# Fitting a minibinder to a DUF1048 protein

A tyrosine near the C-terminal end of the target stands out at this site, with side chains from two binder helices gathered around it. The target is a DUF1048 domain-containing protein from Nocardia wallacei, and the binder is a helical minibinder of 88 residues. All structures and binding outcomes here come from computation, not experiment.

Target sequence: MGIRDIVEGKREWRAHMARVKSLPSDYQIVYQEMQKYFFKVGPVELADGSLLSGVVDFFEEGVADGKGVMELIGDDVAAFCDDLIKDSPTYADIYQAAAREATPGTK

Starting binder: ELEILREILKEELPDKGGSMIDVLLKLGKDLKENIDKIEDPELKELLEIFIEFVKGIEDGDDEDDKDFAIWYAFRVLLEIMKRVFGLN

Computed backbone of the complex, before any changes:
């Protein structure tokens, strides 16, 4: 998808949110808290949609298994989010890596 | 032209303690103030798109439209950074 195709981007976002809105209400509440957290932290996986889409994939599996959302992810939503992105760079990390490439030192 | 963009990104992006929403807002303002200095038409177009979506974060009436603006601003920012820092 081209970054200039804003109509396609909006369609993609709406399709994603339709999946979210099809979840049970307890899952939707937690999803919104997770999305807000990720927008604050800025993991790079936001850019291609893989992080948020993956959350919905995982939630849909939990629904199919007959689980409540807290049974699926535990009592600490922030801890679950941190675990999901512990190996994911943030935008700040990408900048720092690019600066190191310009100045020999660390990989 | 890339040098000025690198300076703007250096100023805003290394803030690990802050919200990336605030970073996006500051970048949008700084880039808007400097976009007339950019002559590369492909890079200028990416910057215009980014600036417009950052405006949507502040000006949006609906939370869903604001969330779309945030998400799309992140997507465009990555493309800008790839070009500015020579990433592939």
């Amino acid at each position: 998808m081209g970054i200039r195709d804003i109509v396609e981007g909006k369609r993609e976002w709406r399709a994603h949110m339709a999946r979210v809105k099809s979840l049970p209400s307890d899952y939707q509440i937690v999803y919104q808290e997770m999305q807000k957290y990720f927008f604050k932290v800025g993991p790079v996986e936001l850019a291609d949609g893989s992080l948020l889409s993956g959350v919905v994939d995982f939630f849909e599996e939990g629904v199919a298994d007959g689980k409540g959302v807290m049974e699926l992810i535990g009592d600490d939503v922030a801890a679950f989010c941190d675990d999901l992105i512990k190996d994911s760079p943030t935008y700040a990390d990408i900048y720092q890596a690019a600066a190191r490439e310009a100045t020999p030192g660390t990989k | 032209e890339l040098e000025i963009l690198r300076e703007i990104l250096k100023e805003e992006l290394p803030d690990k303690g802050g919200s990336m929403i605030d970073v996006l807002l500051k970048l949008g303002k700084d880039l808007k103030e400097n976009i007339d200095k950019i002559e590369d038409p492909e890079l200028k177009e990416l910057l215009e798109i980014f600036i417009e979506f950052v405006k949507g974060i502040e000006d949006g009436d609906d939370e869903d439209d604001k969330d779309f603006a945030i998400w799309y601003a992140f997507r465009v920012l990555l493309e800008i950074m790839k070009r500015v820092f020579g990433l592939n």

That tyrosine is Tyr91. The binder's fourth helix runs past target Trp13 and Phe39 toward Tyr91 and Tyr95. Each variant is compared with the current lead, initially the starting binder.

## 1. Position 70

Valine in place of Ile70 leaves predicted affinity about level. Both side chains rest against target Phe39 from the fourth helix, so isoleucine's extra carbon seems dispensable. The lead keeps isoleucine.

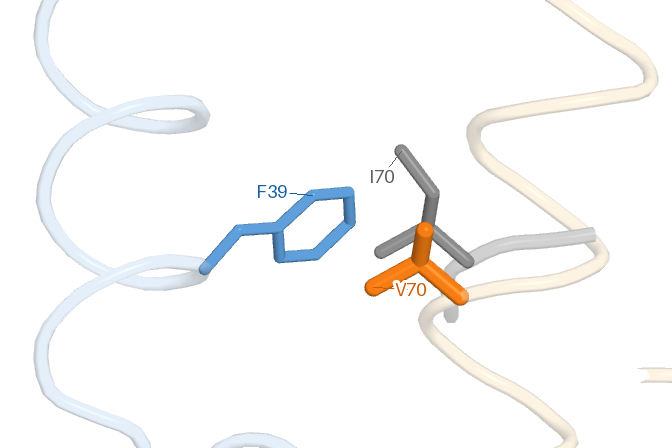
Valine (orange) in place of binder Ile70 (gray), beside target Phe39 (blue). Only one of the repeated predictions is pictured each time, with dashes for its possible hydrogen bonds; the discussion ignores those that don't recur across predictions.

## 2. Position 1

With serine in place of Glu1, predicted affinity increases, and this variant becomes the current lead. Neither N-terminal residue touches the target steadily. Elsewhere, binder Met20 gains target Phe39 while binder Phe74 loses it, but such shifts do not clearly explain the gain.

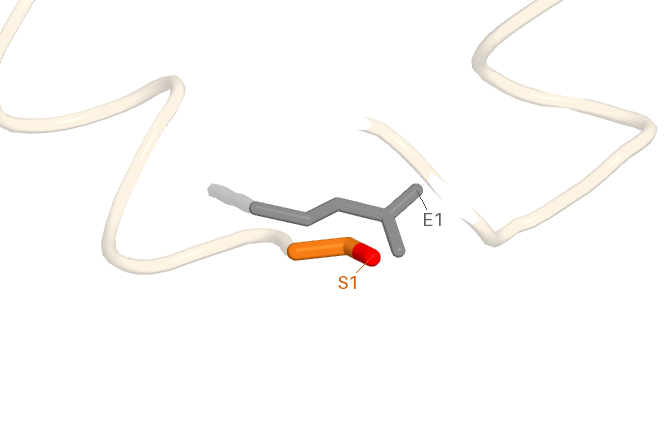
Serine in place of binder Glu1, with no target residue near enough to draw.

## 3. Position 10

Threonine in place of Lys10 makes little difference to the modelled interaction and is set aside. In the first helix, lysine only grazes target Tyr95, whereas threonine packs against it and forms hydrogen bonds. Lost contacts at binder Leu9, Leu13 and Pro14 may offset these.

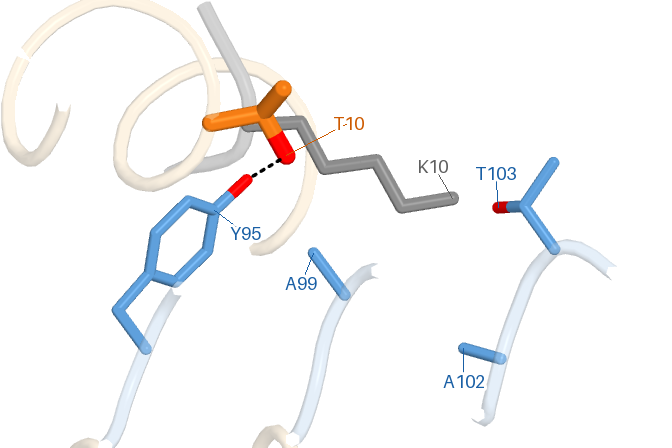
Threonine in place of binder Lys10, near target Tyr95, Ala99 and Ala102.

## 4. Position 13

Arginine in place of Leu13 is predicted to be neutral, so leucine stays. This first-helix leucine touches target Tyr95, Gln96 and Ala99. Arginine keeps only Tyr95, where its hydrocarbon stem may be an adequate stand-in.

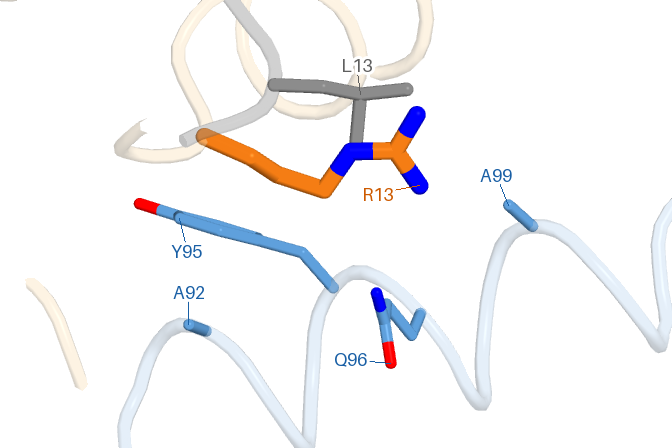
Arginine in place of binder Leu13, near target Tyr95, Gln96 and Ala99.

## 5. Position 74

Predicted affinity holds steady with leucine in place of Phe74, and phenylalanine is retained. From the middle of the fourth helix, the ring covers target Gly42, Pro43, Leu46, Ala47 and Tyr91. Leucine reaches just Leu46 and Tyr91, with a backbone hydrogen bond to the latter, suggesting that a smaller hydrophobic footprint can suffice.

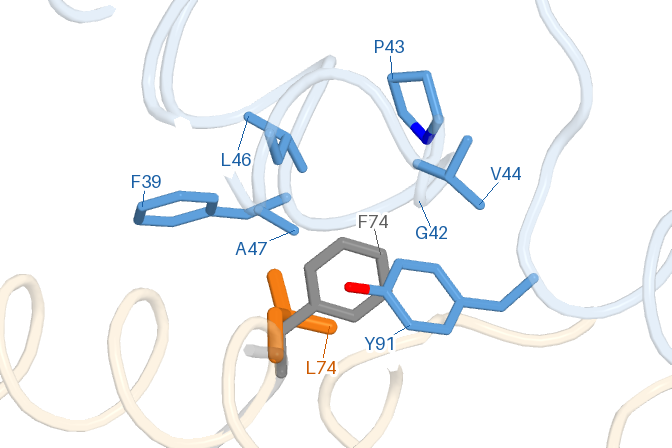
Leucine in place of binder Phe74, among target Gly42, Leu46 and Tyr91.

## 6. Position 68

Arginine in place of Phe68 is predicted to impair binding and is dropped. The fourth-helix phenylalanine lies across target Gly9, Lys10 and Trp13, but arginine holds only Trp13. A flat ring probably suits the surface that glycine leaves open, while a positive charge may sit poorly near the lysine.

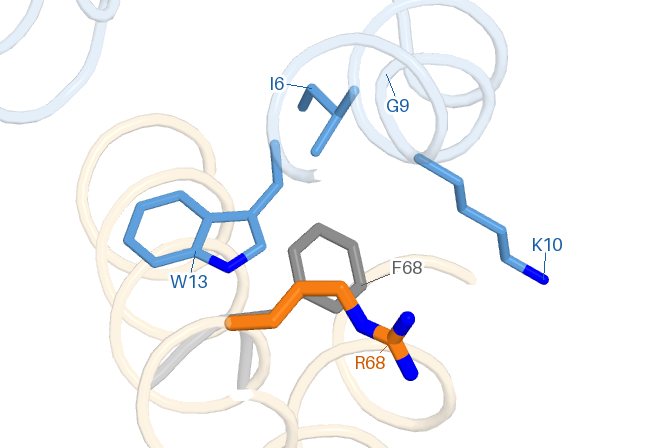
Arginine in place of binder Phe68, facing target Gly9, Lys10 and Trp13.

## 7. Position 23

Leucine in place of Val23 leaves the modelled interaction about as strong, and is not adopted. Valine touches target Tyr91 from the second helix, and the longer leucine also reaches Tyr95. Extra hydrophobic contact evidently need not bring a benefit.

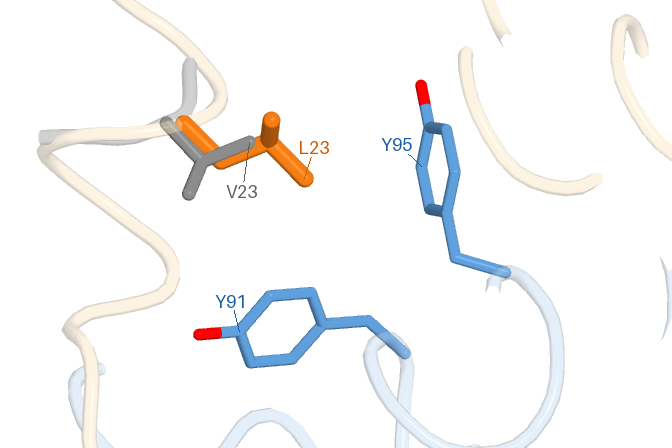
Leucine in place of binder Val23, beside target Tyr91 and Tyr95.

## 8. Position 74

With isoleucine in place of Phe74, predicted affinity decreases sharply, so phenylalanine stays. Isoleucine keeps target Leu46 and Tyr91 and gives up the ring's other partners, just as the tolerated leucine does, so these contacts cannot explain the drop. One possibility is that branching at the beta carbon, next to the backbone, fits badly at this point in the helix.

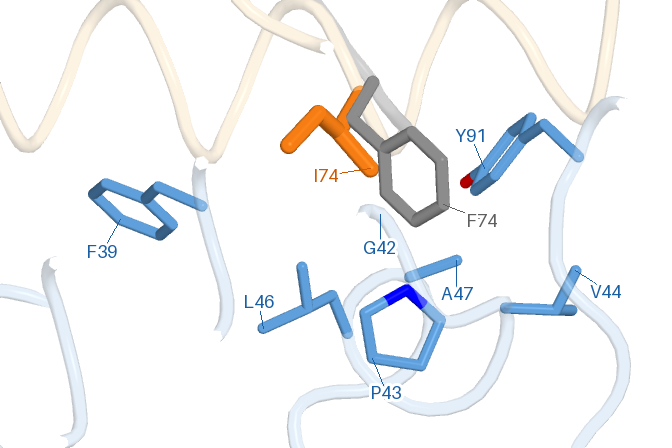
Isoleucine in place of binder Phe74, among target Gly42, Leu46 and Tyr91.

## 9. Position 42

Serine in place of Glu42 has no clear effect on predicted binding and is left out. The third-helix glutamate only brushes target Arg4 in the current lead, and serine has no stable partner. So loose a charge pairing probably contributes little.

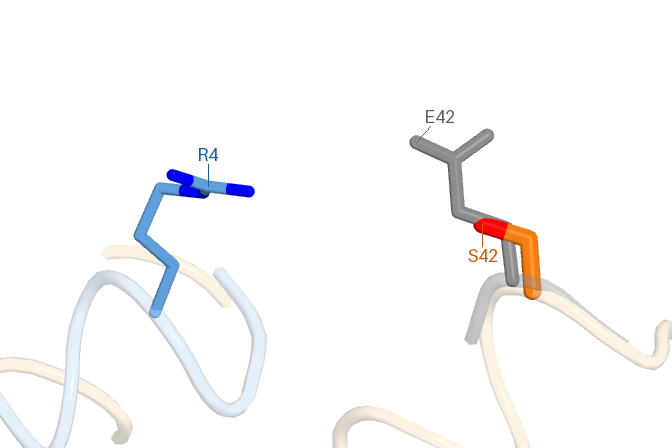
Serine in place of binder Glu42, near target Arg4.

## 10. Position 74

Tyrosine in place of Phe74 roughly matches the current lead in predicted affinity, without replacing it. The ring still meets target Gly42, Leu46 and Tyr91, and adds a hydrogen bond to the backbone of target Phe39. That bond may merely repay the cost of taking a hydroxyl out of water. Like leucine, tyrosine has no beta branch.

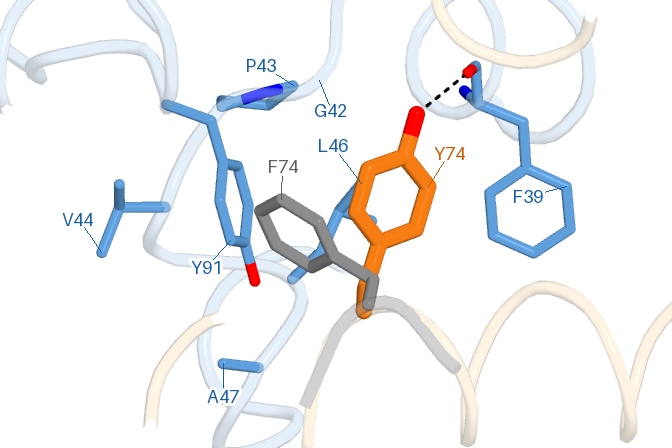
Tyrosine in place of binder Phe74, among target Phe39, Leu46 and Tyr91.

## 11. Position 85

With tyrosine in place of Phe85, the modelled interaction gets stronger, and the substitution joins Ser1 in the current lead. Both rings, late in the fourth helix, lie against target Tyr95 and Ala98. Elsewhere, binder Ser19 gains target Lys40 and binder Met20 gains target Leu46. The hydroxyl makes no new bond to the target; it may simply suit a partly exposed edge.

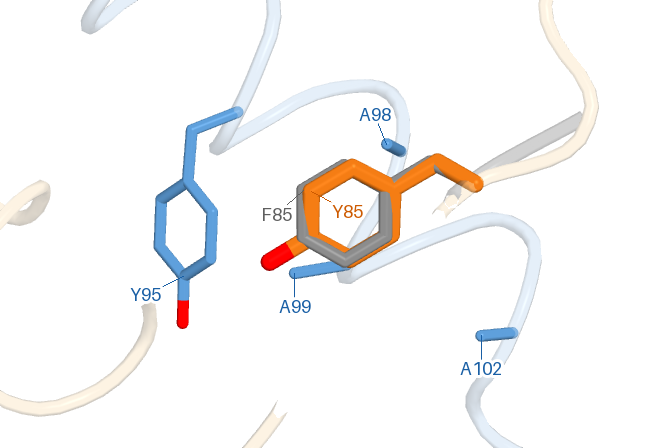
Tyrosine in place of binder Phe85, beside target Tyr95 and Ala98.

## 12. Position 71

Valine in place of Trp71 scarcely moves predicted affinity, and the lead is unchanged. This fourth-helix tryptophan touches target Trp13, Phe39 and Leu46 and hydrogen-bonds to the Leu46 backbone. Valine retains only the two aromatic partners, which suggests that the large indole is unnecessary.

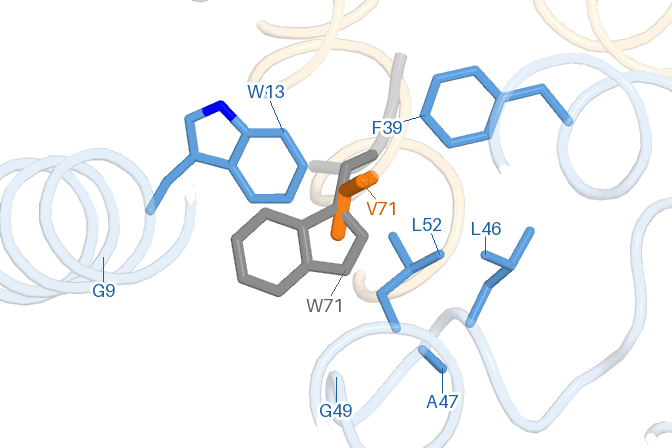
Valine in place of binder Trp71, near target Trp13, Phe39 and Leu46.

## 13. Positions 21, 45, 71 and 72

This variant puts valine in place of Ile21, asparagine in place of Glu45, valine in place of Trp71 and methionine in place of Tyr72. Together they are predicted to improve binding, and all four enter the current lead.

In the second helix, Val21 preserves isoleucine's contact with target Phe39. In the third, Asn45 trades glutamate's salt bridge with target Arg4 for a hydrogen bond to the backbone of target Met1, which binder Ile49 now also touches. Val71 again keeps target Trp13 and Phe39. Met72 has no lasting contact, whereas tyrosine meets target Ile3 and Ile6.

The target's N-terminus may settle more comfortably against this trimmed surface. No single substitution can take the credit, and the only one tested alone, Val71, is neutral by itself.

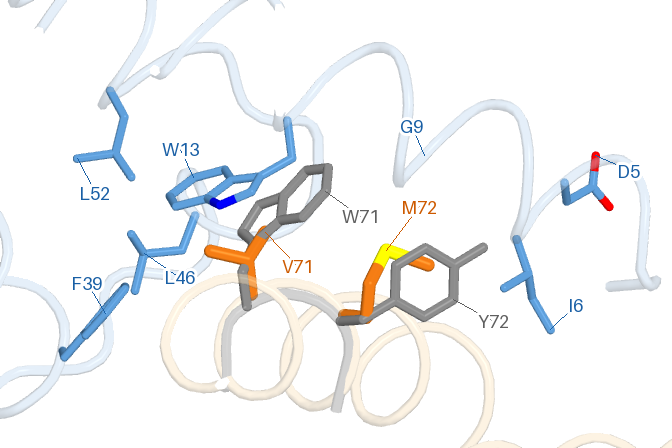
Valine in place of binder Trp71 and methionine in place of Tyr72, near target Ile6, Trp13 and Phe39.

## 14. Position 74

On this new background, leucine in place of Phe74 again leaves predicted affinity level and is not kept. It gives up target Phe39 and Gly42 but retains Leu46, Tyr91 and the backbone hydrogen bond to Tyr91. An aromatic ring again seems optional here.

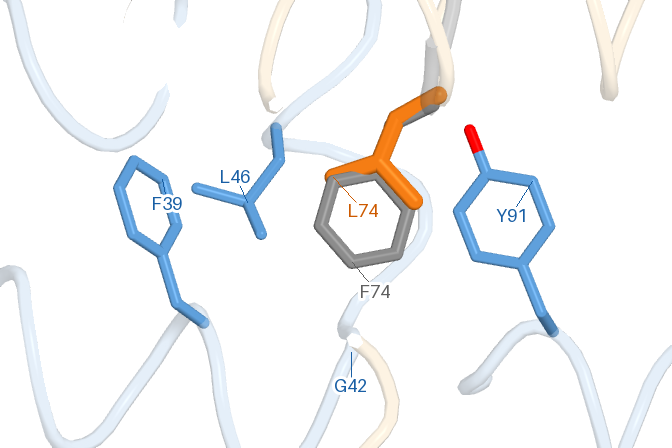
Leucine in place of binder Phe74, among target Phe39, Gly42, Leu46 and Tyr91.

## 15. Position 18

Asparagine in place of Gly18 yields much the same modelled interaction, so glycine remains. Either loop residue only skims target Lys40, and the added amide apparently finds no partner.

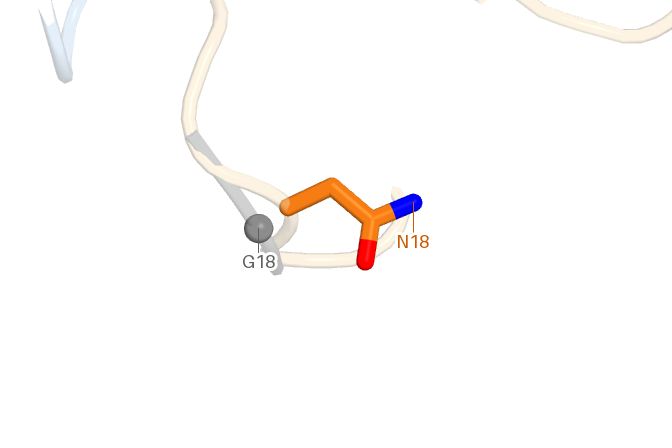
Asparagine in place of binder Gly18, with no target residue near enough to draw.

## 16. Position 67

Predicted binding is essentially unchanged by asparagine in place of Asp67, and aspartate stays. Early in the fourth helix, both lean on target Trp13 and Phe39. The hydrogen bond to target Gln35 disappears, as does the salt bridge from binder Asp64 to target Lys21, so shape may matter more here than these polar links.

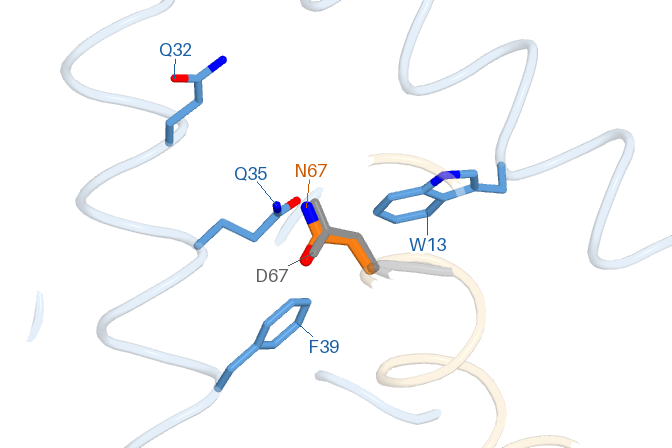
Asparagine in place of binder Asp67, near target Trp13, Gln35 and Phe39.

## 17. Position 55

Aspartate in place of Lys55 is neutral for predicted affinity and is not carried forward. Neither residue engages the target from this third-helix position, which probably explains why reversing the charge is tolerated. The salt bridge from binder Arg75 to target Glu12 lapses without evident cost.

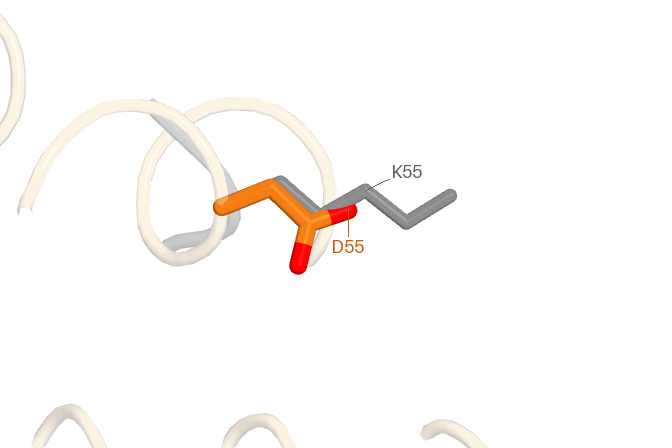
Aspartate in place of binder Lys55, with no target residue near enough to draw.

## 18. Position 9

With alanine in place of Leu9, the modelled interaction is comparable, and leucine is retained. Leucine makes glancing contact with target Tyr95 from the first helix. Alanine settles against that ring while binder Lys10 loses it, perhaps an even exchange.

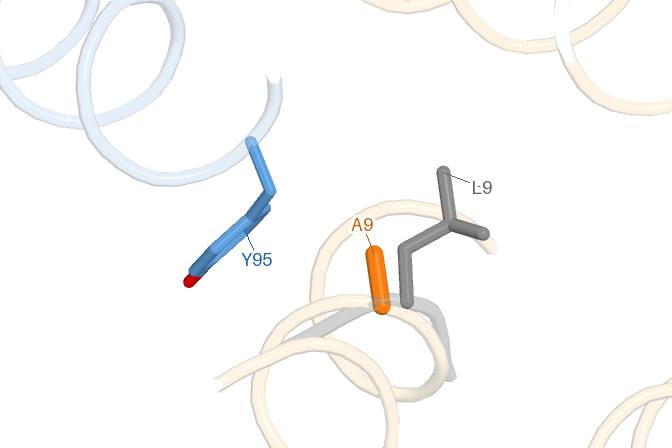
Alanine in place of binder Leu9, beside target Tyr95.

## What this target wants from a binder

The best design overall is variant 13, with predicted binding far stronger than the starting binder's. It carries Ser1, Val21, Asn45, Val71, Met72 and Tyr85.

Final binder: SLEILREILKEELPDKGGSMVDVLLKLGKDLKENIDKIEDPELKNLLEIFIEFVKGIEDGDDEDDKDFAIVMAFRVLLEIMKRVYGLN

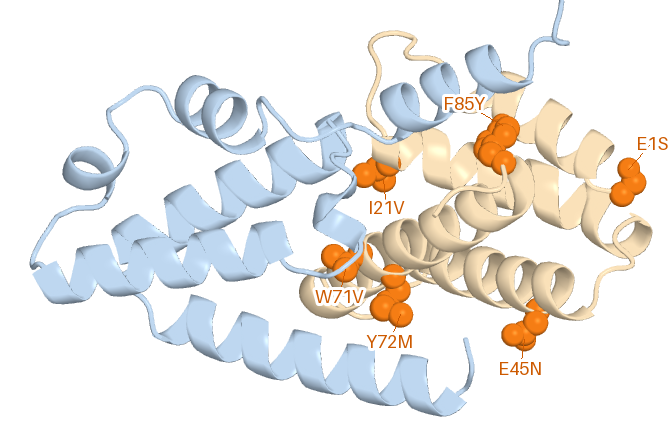
The final complex, with the target pale blue, the binder pale orange and the side chains that differ from the start as orange spheres.

The predictions favor a largely hydrophobic face along the binder's fourth helix. Phe68 covers target Gly9, Lys10 and Trp13, and modest aliphatic side chains suffice at 70 and 71 against target Phe39. Position 74 accepts phenylalanine, tyrosine or leucine against target Leu46 and Tyr91, and tyrosine is preferred to phenylalanine at 85, beside target Tyr95. Binder Met20, Leu77, Leu78 and Met81 add packing around these two target tyrosines, though no variant tests them.

The predictions also favor Ser1, for unclear reasons, and Val21, Asn45, Val71 and Met72 as a set, while extra hydrogen bonds at 10 or 74 bring no clear gain. They argue against replacing the ring at 68 with arginine and, most strongly, against beta-branched isoleucine at 74.